# Mutating a minibinder against a four helix bundle protein

The binder covers a helical surface of its target, a four helix bundle protein, where nonpolar and aromatic side chains lie among polar and acidic ones. All structures and binding effects here are computed estimates, with no experimental test behind them.

Target sequence: MNYNLPSHLSDLPVYRKAMDIITLSRSISTYLNHDLSYLNSDGSEDNDIYFSGDIVQQSTNLAPEIINAERERYSEKKHQHLESLERLTSKLYSNCRRLERSKSNGKDFLPILKDELKKFKTLQRNWMMTL

Starting binder, 70 residues: DEDEESVEALLKEARRAARRAVRSDDDDDSDEVTRRLSRLAPRFRRMTGMSPRADALYPILLFLLRQRRR

A model of the two together, with the target as the first chain:
């Protein structure tokens, strides 16, 4: 019984898009990190390395919030998961804008992720109307 | 052999194609981007394990191709 939830979710557009976003975020972050892990000329770390890690962490948390919202029967707890999902999505988009200014030529891939986040926001709204 | 020098050239070409993929509004430009991505992806598949940046870029190329073939 519990193992059937993943197959239901695999057909849900907002869940499928969250999985695309994880894949993109991990790939983009991995590419960025090859350029950002080198120290600045003054010996300090490039702070963008942390934002590169943040997009992975935030992307990884999207699917769990969708799952939790689907499972939750009580409206207030369901709503808390939806608000967390919206917050994660906004932070992720903001970090993409930040990373577009990084010194890595991997910044060229951030617009791809931003476009998918815009589609994700639309899918979130459509899905929320069915809850 | 000749592929070692061309790894950086392929990365540069792939970044260019990705930028165009995001910004292509024109049907002719979109078709050219799709053709470029279709040529690039097999080259990157053959390079699996040879370049960490190429390995990171390959899933992005596959995503872009999948999106454009829908």
């Amino acid at each position: 019984m519990n193992y059937n939830l993943p197959s239901h979710l695999s057909d849900l557009p907002v869940y499928r898009k969250a999985m695309d976003i994880i894949t993109l975020s991990r790939s983009i972050s991995t590419y960025l990190n090859h350029d950002l892990s080198y120290l600045n000329s003054d010996g300090s770390e490039d702070n963008d390395i942390y934002f590169s890690g943040d997009i992975v962490q935030q992307s990884t948390n999207l699917a769990p919030e969708i799952i939790n919202a689907e499972r939750e029967r009580y409206s207030e707890k369901k709503h808390q998961h939806l608000e967390s999902l919206e917050r994660l999505t906004s932070k992720l988009y903001s970090n993409c804008r930040r990373l577009e200014r990084s010194k890595s030529n991997g910044k060229d891939f951030l617009p791809i992720l931003k476009d998918e986040l815009k589609k994700f926001k639309t899918l979130q709204r459509n899905w929320m109307m069915t809850l | 052999d000749e592929d070692e020098e061309s790894v950086e050239a392929l990365l540069k070409e792939a970044r260019r194609a990705a930028r165009r993929a995001v910004r292509s509004d024109d049907d002719d430009d979109s078709d050219e981007v799709t053709r470029r991505l279709s040529r690039l992806a097999p080259r990157f598949r053959r390079m699996t394990g040879m370049s960490p940046r190429a390995d990171a870029l390959y899933p992005i190329l596959l995503f872009l191709l999948r999106q454009r073939r829908r």

Each design mutates the reference, the best binder so far. Mutated residues are always the binder's, and the partners they touch are the target's.

## 1. R15M and L64F

R15, in binder helix 1, lies against the target's N105 and F109; L64, in helix 3, meets I112. Does this design show enhanced predicted affinity over the reference?

Result: No, greatly diminished. No reliable complex emerges. Losing charge near the target's D108 or crowding I112 could be responsible.

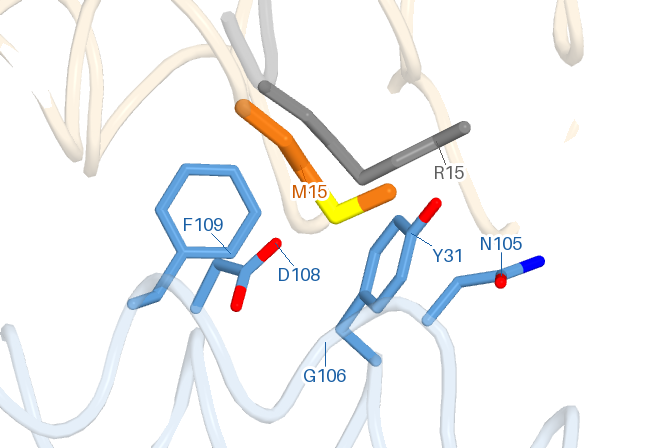
R15M near the target's N105, D108 and F109, with the old side chain gray, the new orange and target residues blue. Each close-up shows one of several predicted models, with close polar atoms joined by dashes; the description keeps to bonds found in a majority of the models.

## 2. V22M and L64Q

V22, in helix 1, rests on P111 and I112, sharing the latter with L64. Can you tell whether these mutations improve or worsen modeled binding?

Result: They worsen it sharply. Placement becomes uncertain. This nonpolar patch may suit neither a longer methionine nor a polar glutamine.

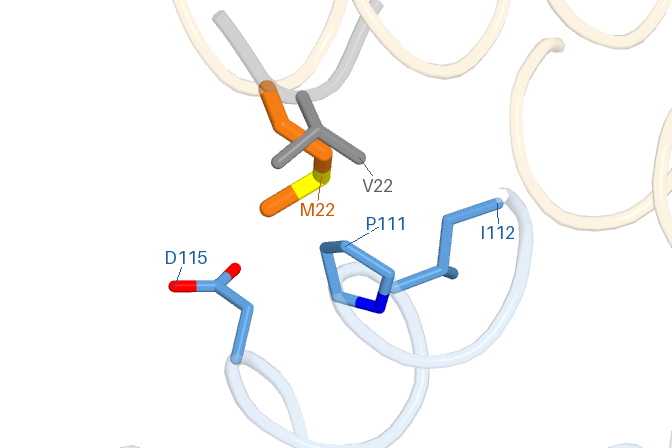
V22M near the target's P111 and I112.

## 3. R53P and R70F

R53, in helix 3, lies along Y31 and H34; terminal R70 has no lasting partner. Is predicted binding diminished?

Result: Yes, severely. No dependable pose remains. Proline removes a long, charged side chain and may distort the helix, though R70F could contribute.

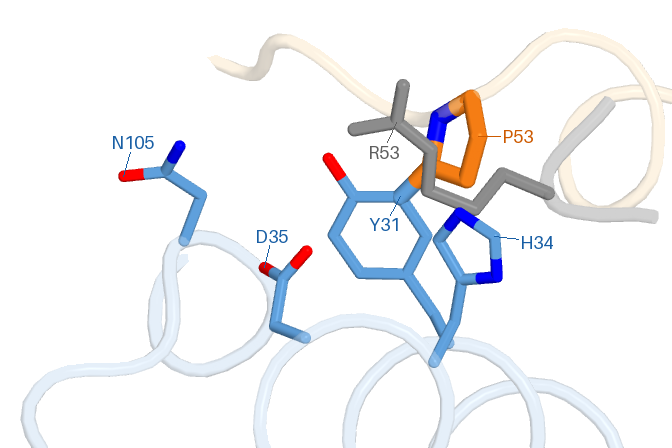
R53P near the target's Y31 and H34.

## 4. P59G and R70Q

P59, in helix 3, grazes T23 and S27, while R70 is unengaged. Is affinity predicted to rise?

Result: No, it falls steeply. G59 brushes only S27, which the binder's A56 now meets too. These small shifts hardly explain the loss; glycine may loosen the helix.

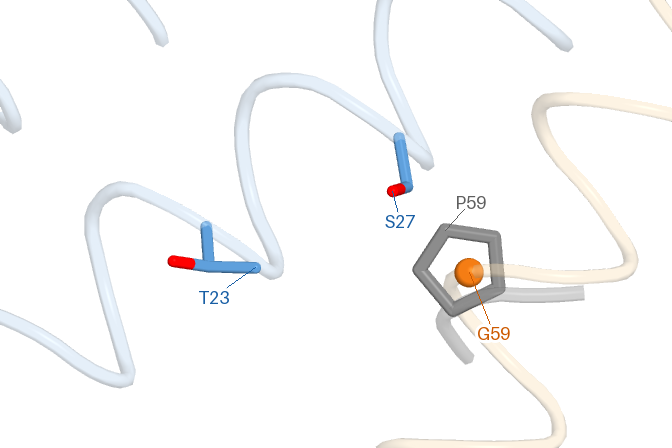
P59G near the target's T23 and S27.

## 5. R53M and P59M

R53 leans on Y31 and H34, and P59 skims T23 and S27. Does modeled binding improve or worsen?

Result: It worsens greatly. Both methionines keep those contacts, while the binder's A56 trades Y31 for S27. Position 53 may need charge as well as length, but P59M clouds that inference.

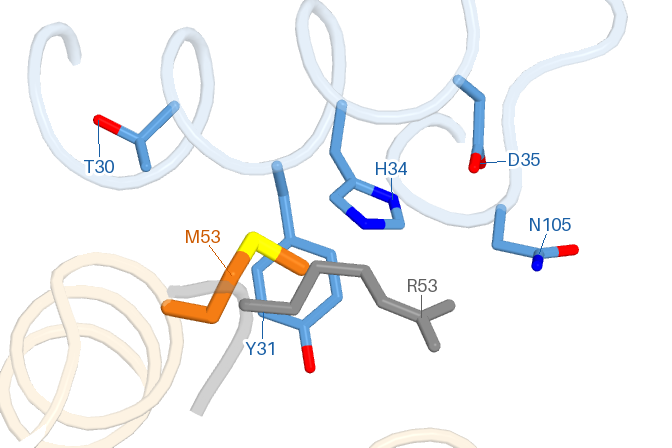
R53M near the target's Y31, H34 and D35.

## 6. P52T and R66E

In helix 3, P52 sits against H34 and R66 forms a salt bridge with D20. Is binding expected to diminish?

Result: Yes, diminished. T52 only grazes T30, and E66 has no stable partner. Lost ring packing and a negative charge near D20 are both plausible causes.

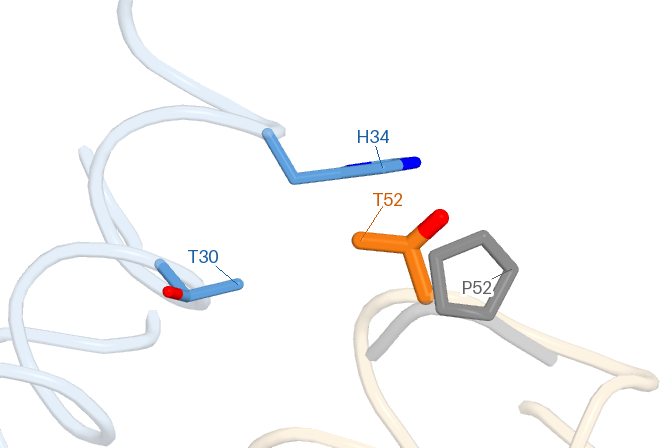
P52T near the target's T30 and H34.

## 7. R53K and F63L

R53 contacts Y31 and H34; F63, in helix 3, spans D20, L24, I112 and E116. Does this design show enhanced predicted affinity?

Result: No, comparable, so the reference stays. K53 adds a salt bridge to D35. L63 gives up I112 and E116 but meets T23, while the binder's A18 reaches I112 and its Q67 hydrogen-bonds to D20. Gains and losses may cancel.

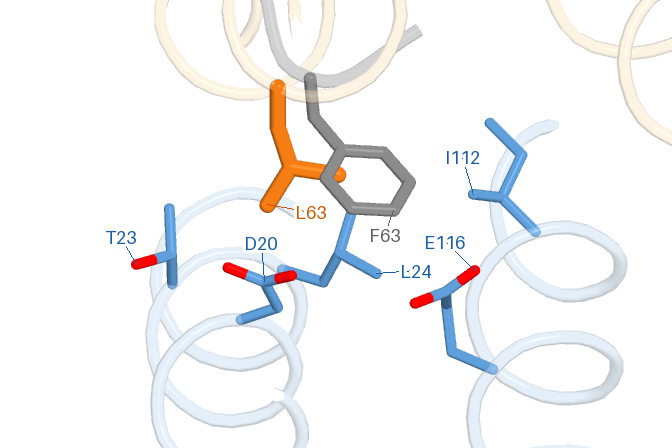
F63L near the target's D20, L24, I112 and E116.

## 8. F63L and R66S

F63 reaches from L24 across to I112, and R66 pairs with D20. Do these mutations help or hurt modeled binding?

Result: They hurt it badly. The complex cannot be placed reliably. F63L was tolerated alongside R53K, so either losing the D20 salt bridge is costly or K53 had been compensating.

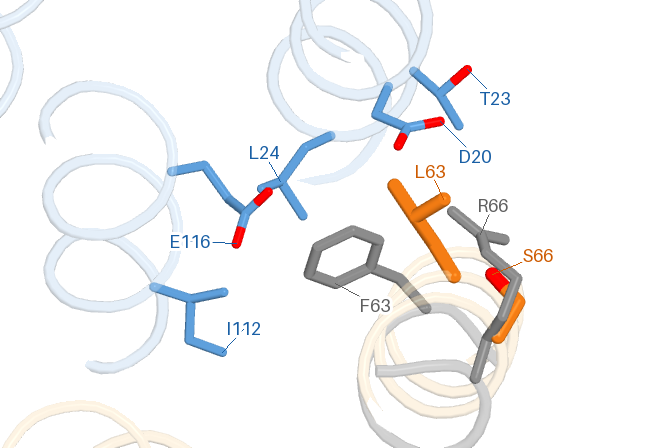
F63L and R66S near the target's D20, L24 and I112.

## 9. R36E and R53K

R36, in helix 2, makes no lasting contact; R53 lies on Y31 and H34. Is predicted binding diminished?

Result: No, it is enhanced, and this design becomes the reference, carrying both mutations forward. K53 keeps the aromatic contacts and pairs with D35, a likely benefit. E36 stays off the target, though an indirect contribution is possible.

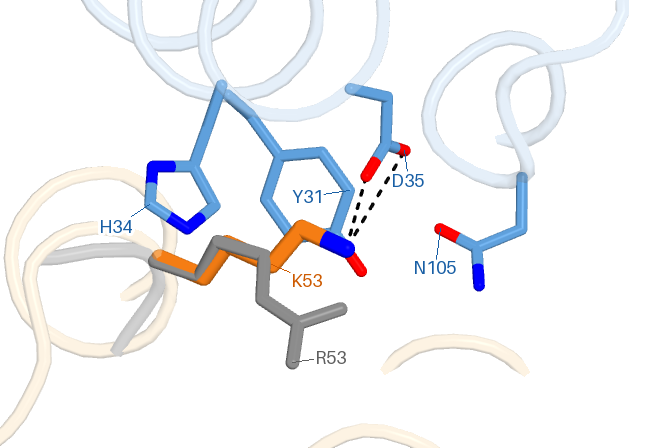
R53K near the target's Y31, H34 and D35.

## 10. D3T and K53Q

D3, in helix 1, has no target partner; K53 engages Y31, H34 and D35. Is predicted affinity enhanced over the new reference?

Result: No, greatly diminished. Q53 retains the packing and hydrogen-bonds to H34 and D35, and the binder's R15 pairs with D108. Neutral hydrogen bonds may be poor substitutes for lysine's salt bridge, though D3T could also matter.

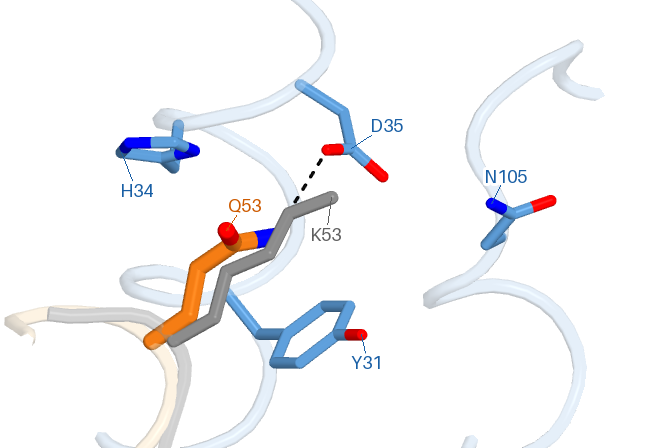
K53Q near the target's H34 and D35.

## 11. R46A and K53Q

R46, in helix 2, stays off the target, while K53 pairs with D35. Does modeled binding improve or worsen?

Result: It worsens. Q53 packs as lysine did and hydrogen-bonds to H34, but leaves D35. A second loss with K53Q points toward the missing charge, without isolating it.

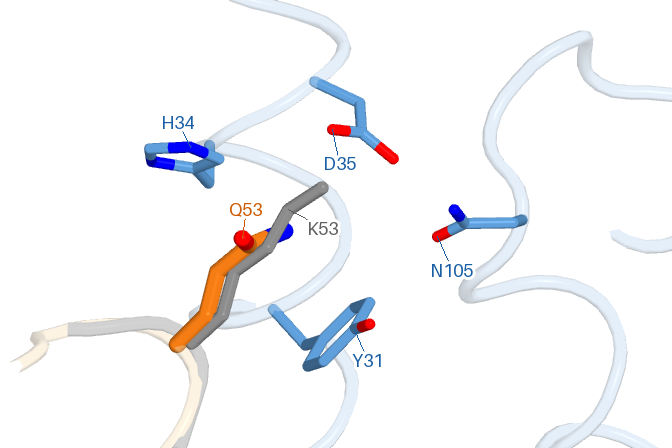
K53Q near the target's Y31, H34 and D35.

## 12. L11M and L57Y

L11, in helix 1, brushes Y31; L57, in helix 3, contacts Y31 and F109. Is binding expected to diminish?

Result: Yes, drastically. No trustworthy pose is found. Tyrosine may be too bulky beside these rings, although L11M alters the same neighborhood.

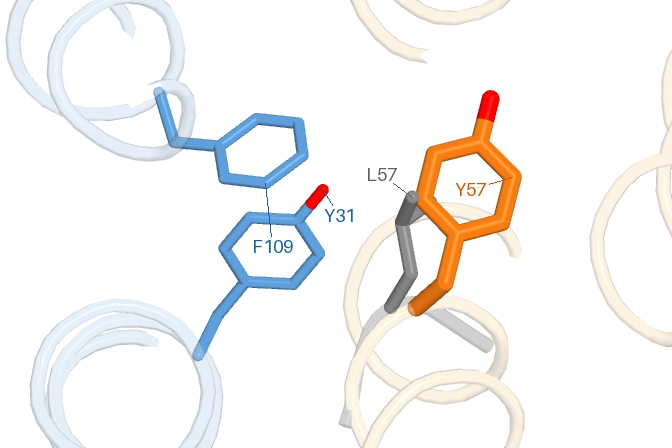
L57Y near the target's Y31 and F109.

## 13. V22R and A56S

V22 covers P111 and I112; A56, in helix 3, nestles against T30 and Y31. Does this design show enhanced predicted affinity?

Result: No, much diminished. The binding pose is uncertain. Both mutations bring polar groups into close nonpolar contacts, and arginine adds bulk, so either could disrupt the fit.

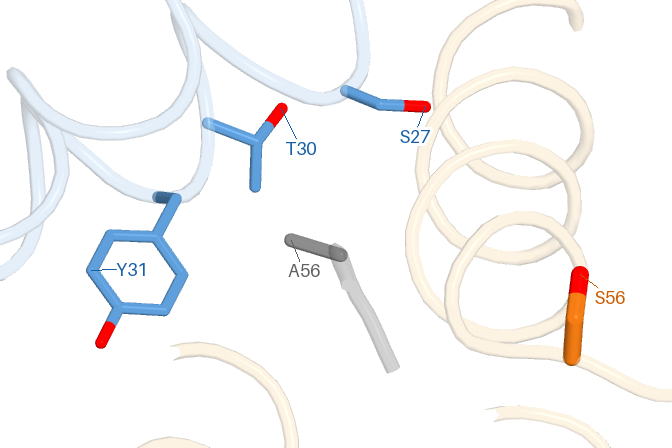
A56S, overlaid on the reference pose, near the target's T30 and Y31.

## 14. I60V and F63M

I60, in helix 3, touches L24, S27, I28 and F109; F63 spans D20, L24, I112 and E116. Can you tell which way modeled binding moves?

Result: It worsens. V60 keeps only L24, and M63 exchanges I112 and E116 for T23. The binder's R15 swaps its Y31 hydrogen bond for a D108 salt bridge, and its A56 backbone hydrogen-bonds to S27. The smaller side chains probably underfill the interface.

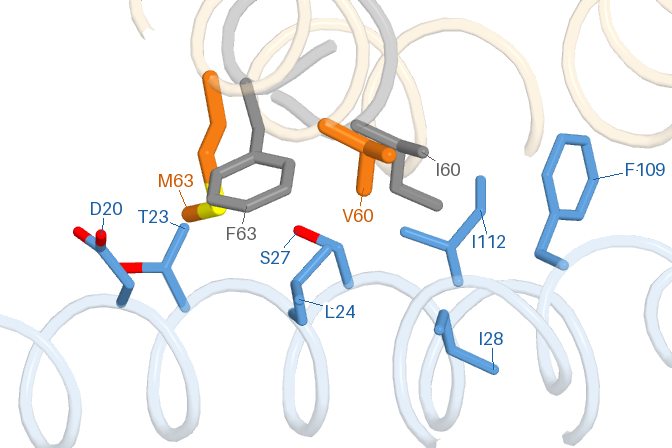
F63M and I60V near the target's L24, I28, F109 and I112.

## 15. R19Q and F63Y

R19, in helix 1, forms a salt bridge with D108; F63's partners include I112 and E116. Is predicted binding diminished?

Result: Yes, diminished. Q19 still touches D108, but the salt bridge passes to the binder's R15. Y63 leaves I112 and hydrogen-bonds to E116 in place of the binder's Q67. These exchanges may not repay the lost charge and packing.

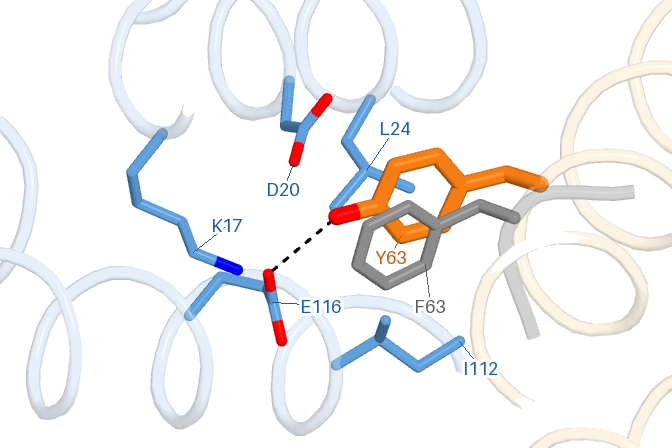
F63Y near the target's L24, I112 and E116.

## 16. R15E and F63W

R15 hydrogen-bonds to Y31 and lies on N105 and F109; F63 sits against D20, L24, I112 and E116. Is affinity predicted to rise?

Result: No, it drops sharply. No credible complex forms in the model. Glutamate may repel D108, and tryptophan may overfill phenylalanine's space.

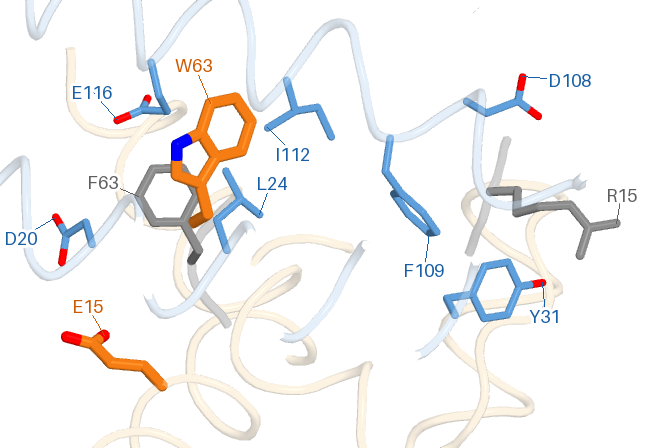
F63W and R15E near the target's L24, D108, F109 and I112.

## 17. L11Y and P52E

L11 skims Y31, and P52 rests on H34. Do these mutations improve or worsen modeled binding?

Result: They worsen it. Y11 settles against Y31 and the binder's R15 pairs with D108, but E52 merely grazes T30 and H34. As with P52T, weakened H34 packing is a plausible cause.

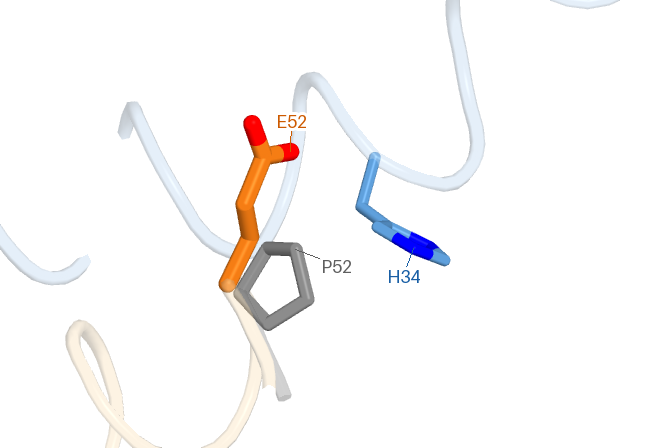
P52E near the target's H34.

## 18. A18K and L64F

A18, in helix 1, lies against F109, and L64 against I112. Is binding expected to diminish?

Result: Yes, greatly. The binder has no reliable placement. Both replacements probably crowd this nonpolar patch; L64F recurs from design 1, but is never tested alone.

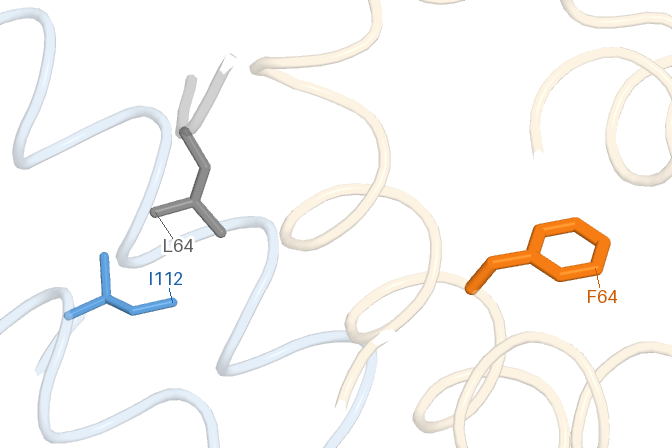
L64F, overlaid on the reference pose, near the target's I112.

## 19. L57A and Q67A

In helix 3, L57 contacts Y31 and F109, and Q67 hydrogen-bonds to E116. Does this design show enhanced predicted affinity?

Result: Yes, enhanced, and it becomes the reference. A57 keeps only Y31, A67 leaves the target, and the binder's R15 gains packing and a salt bridge with D108. Less bulk at 57 may let R15 settle, and alanine favors helices. That salt bridge also appears in poorer designs, however, and neither mutation is isolated.

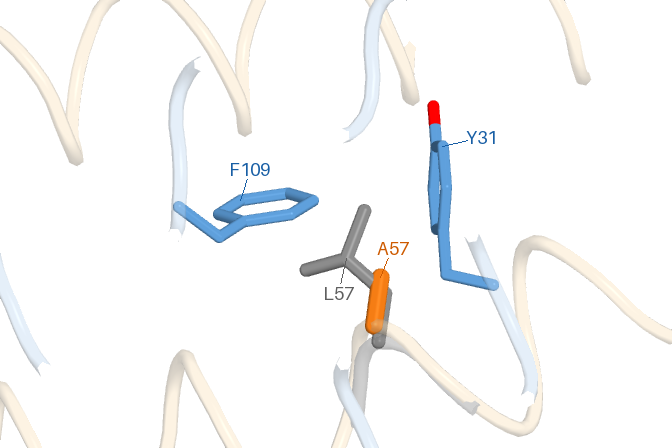
L57A near the target's Y31 and F109.

## What the target wants from a binder

Design 19 is the best overall, carrying R36E, R53K, L57A and Q67A. It has a confidently modeled interface and is predicted to bind far better than the starting binder.

Final binder: DEDEESVEALLKEARRAARRAVRSDDDDDSDEVTRELSRLAPRFRRMTGMSPKADAAYPILLFLLRARRR

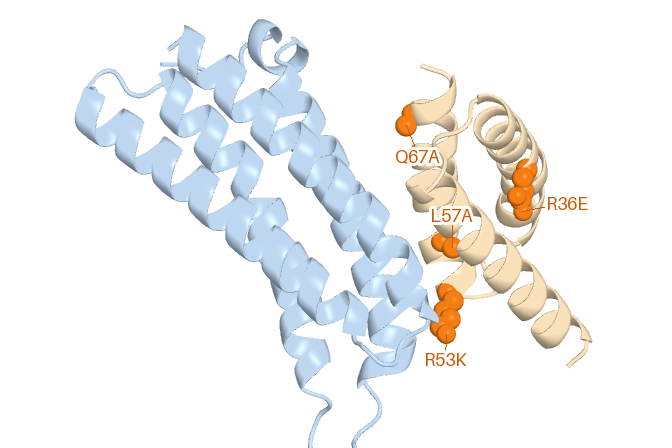
The final complex, with the target pale blue, the binder pale orange and side chains differing from the start as orange spheres.

Because mutations come in pairs, individual preferences remain inferences. The predictions favor a closely fitted nonpolar center: binder I60 against the target's I28 and F109, F63 reaching from L24 to I112, and A18, V22 and L64 covering F109, P111 and I112. Compact side chains suit binder positions 52, 56 and 57, beside the target's T30, Y31 and H34.

Around that center, they favor positive charges facing target acids: K53 toward D35, and R15 and R19 toward D108. R66 also seems worth keeping, although its D20 salt bridge is not among the final contacts. Q67's hydrogen bond appears dispensable.

The predictions argue against removing or reversing those charges, replacing P52 or P59, shrinking I60, and adding bulk or polarity at binder positions 18, 22, 56, 57, 63 and 64.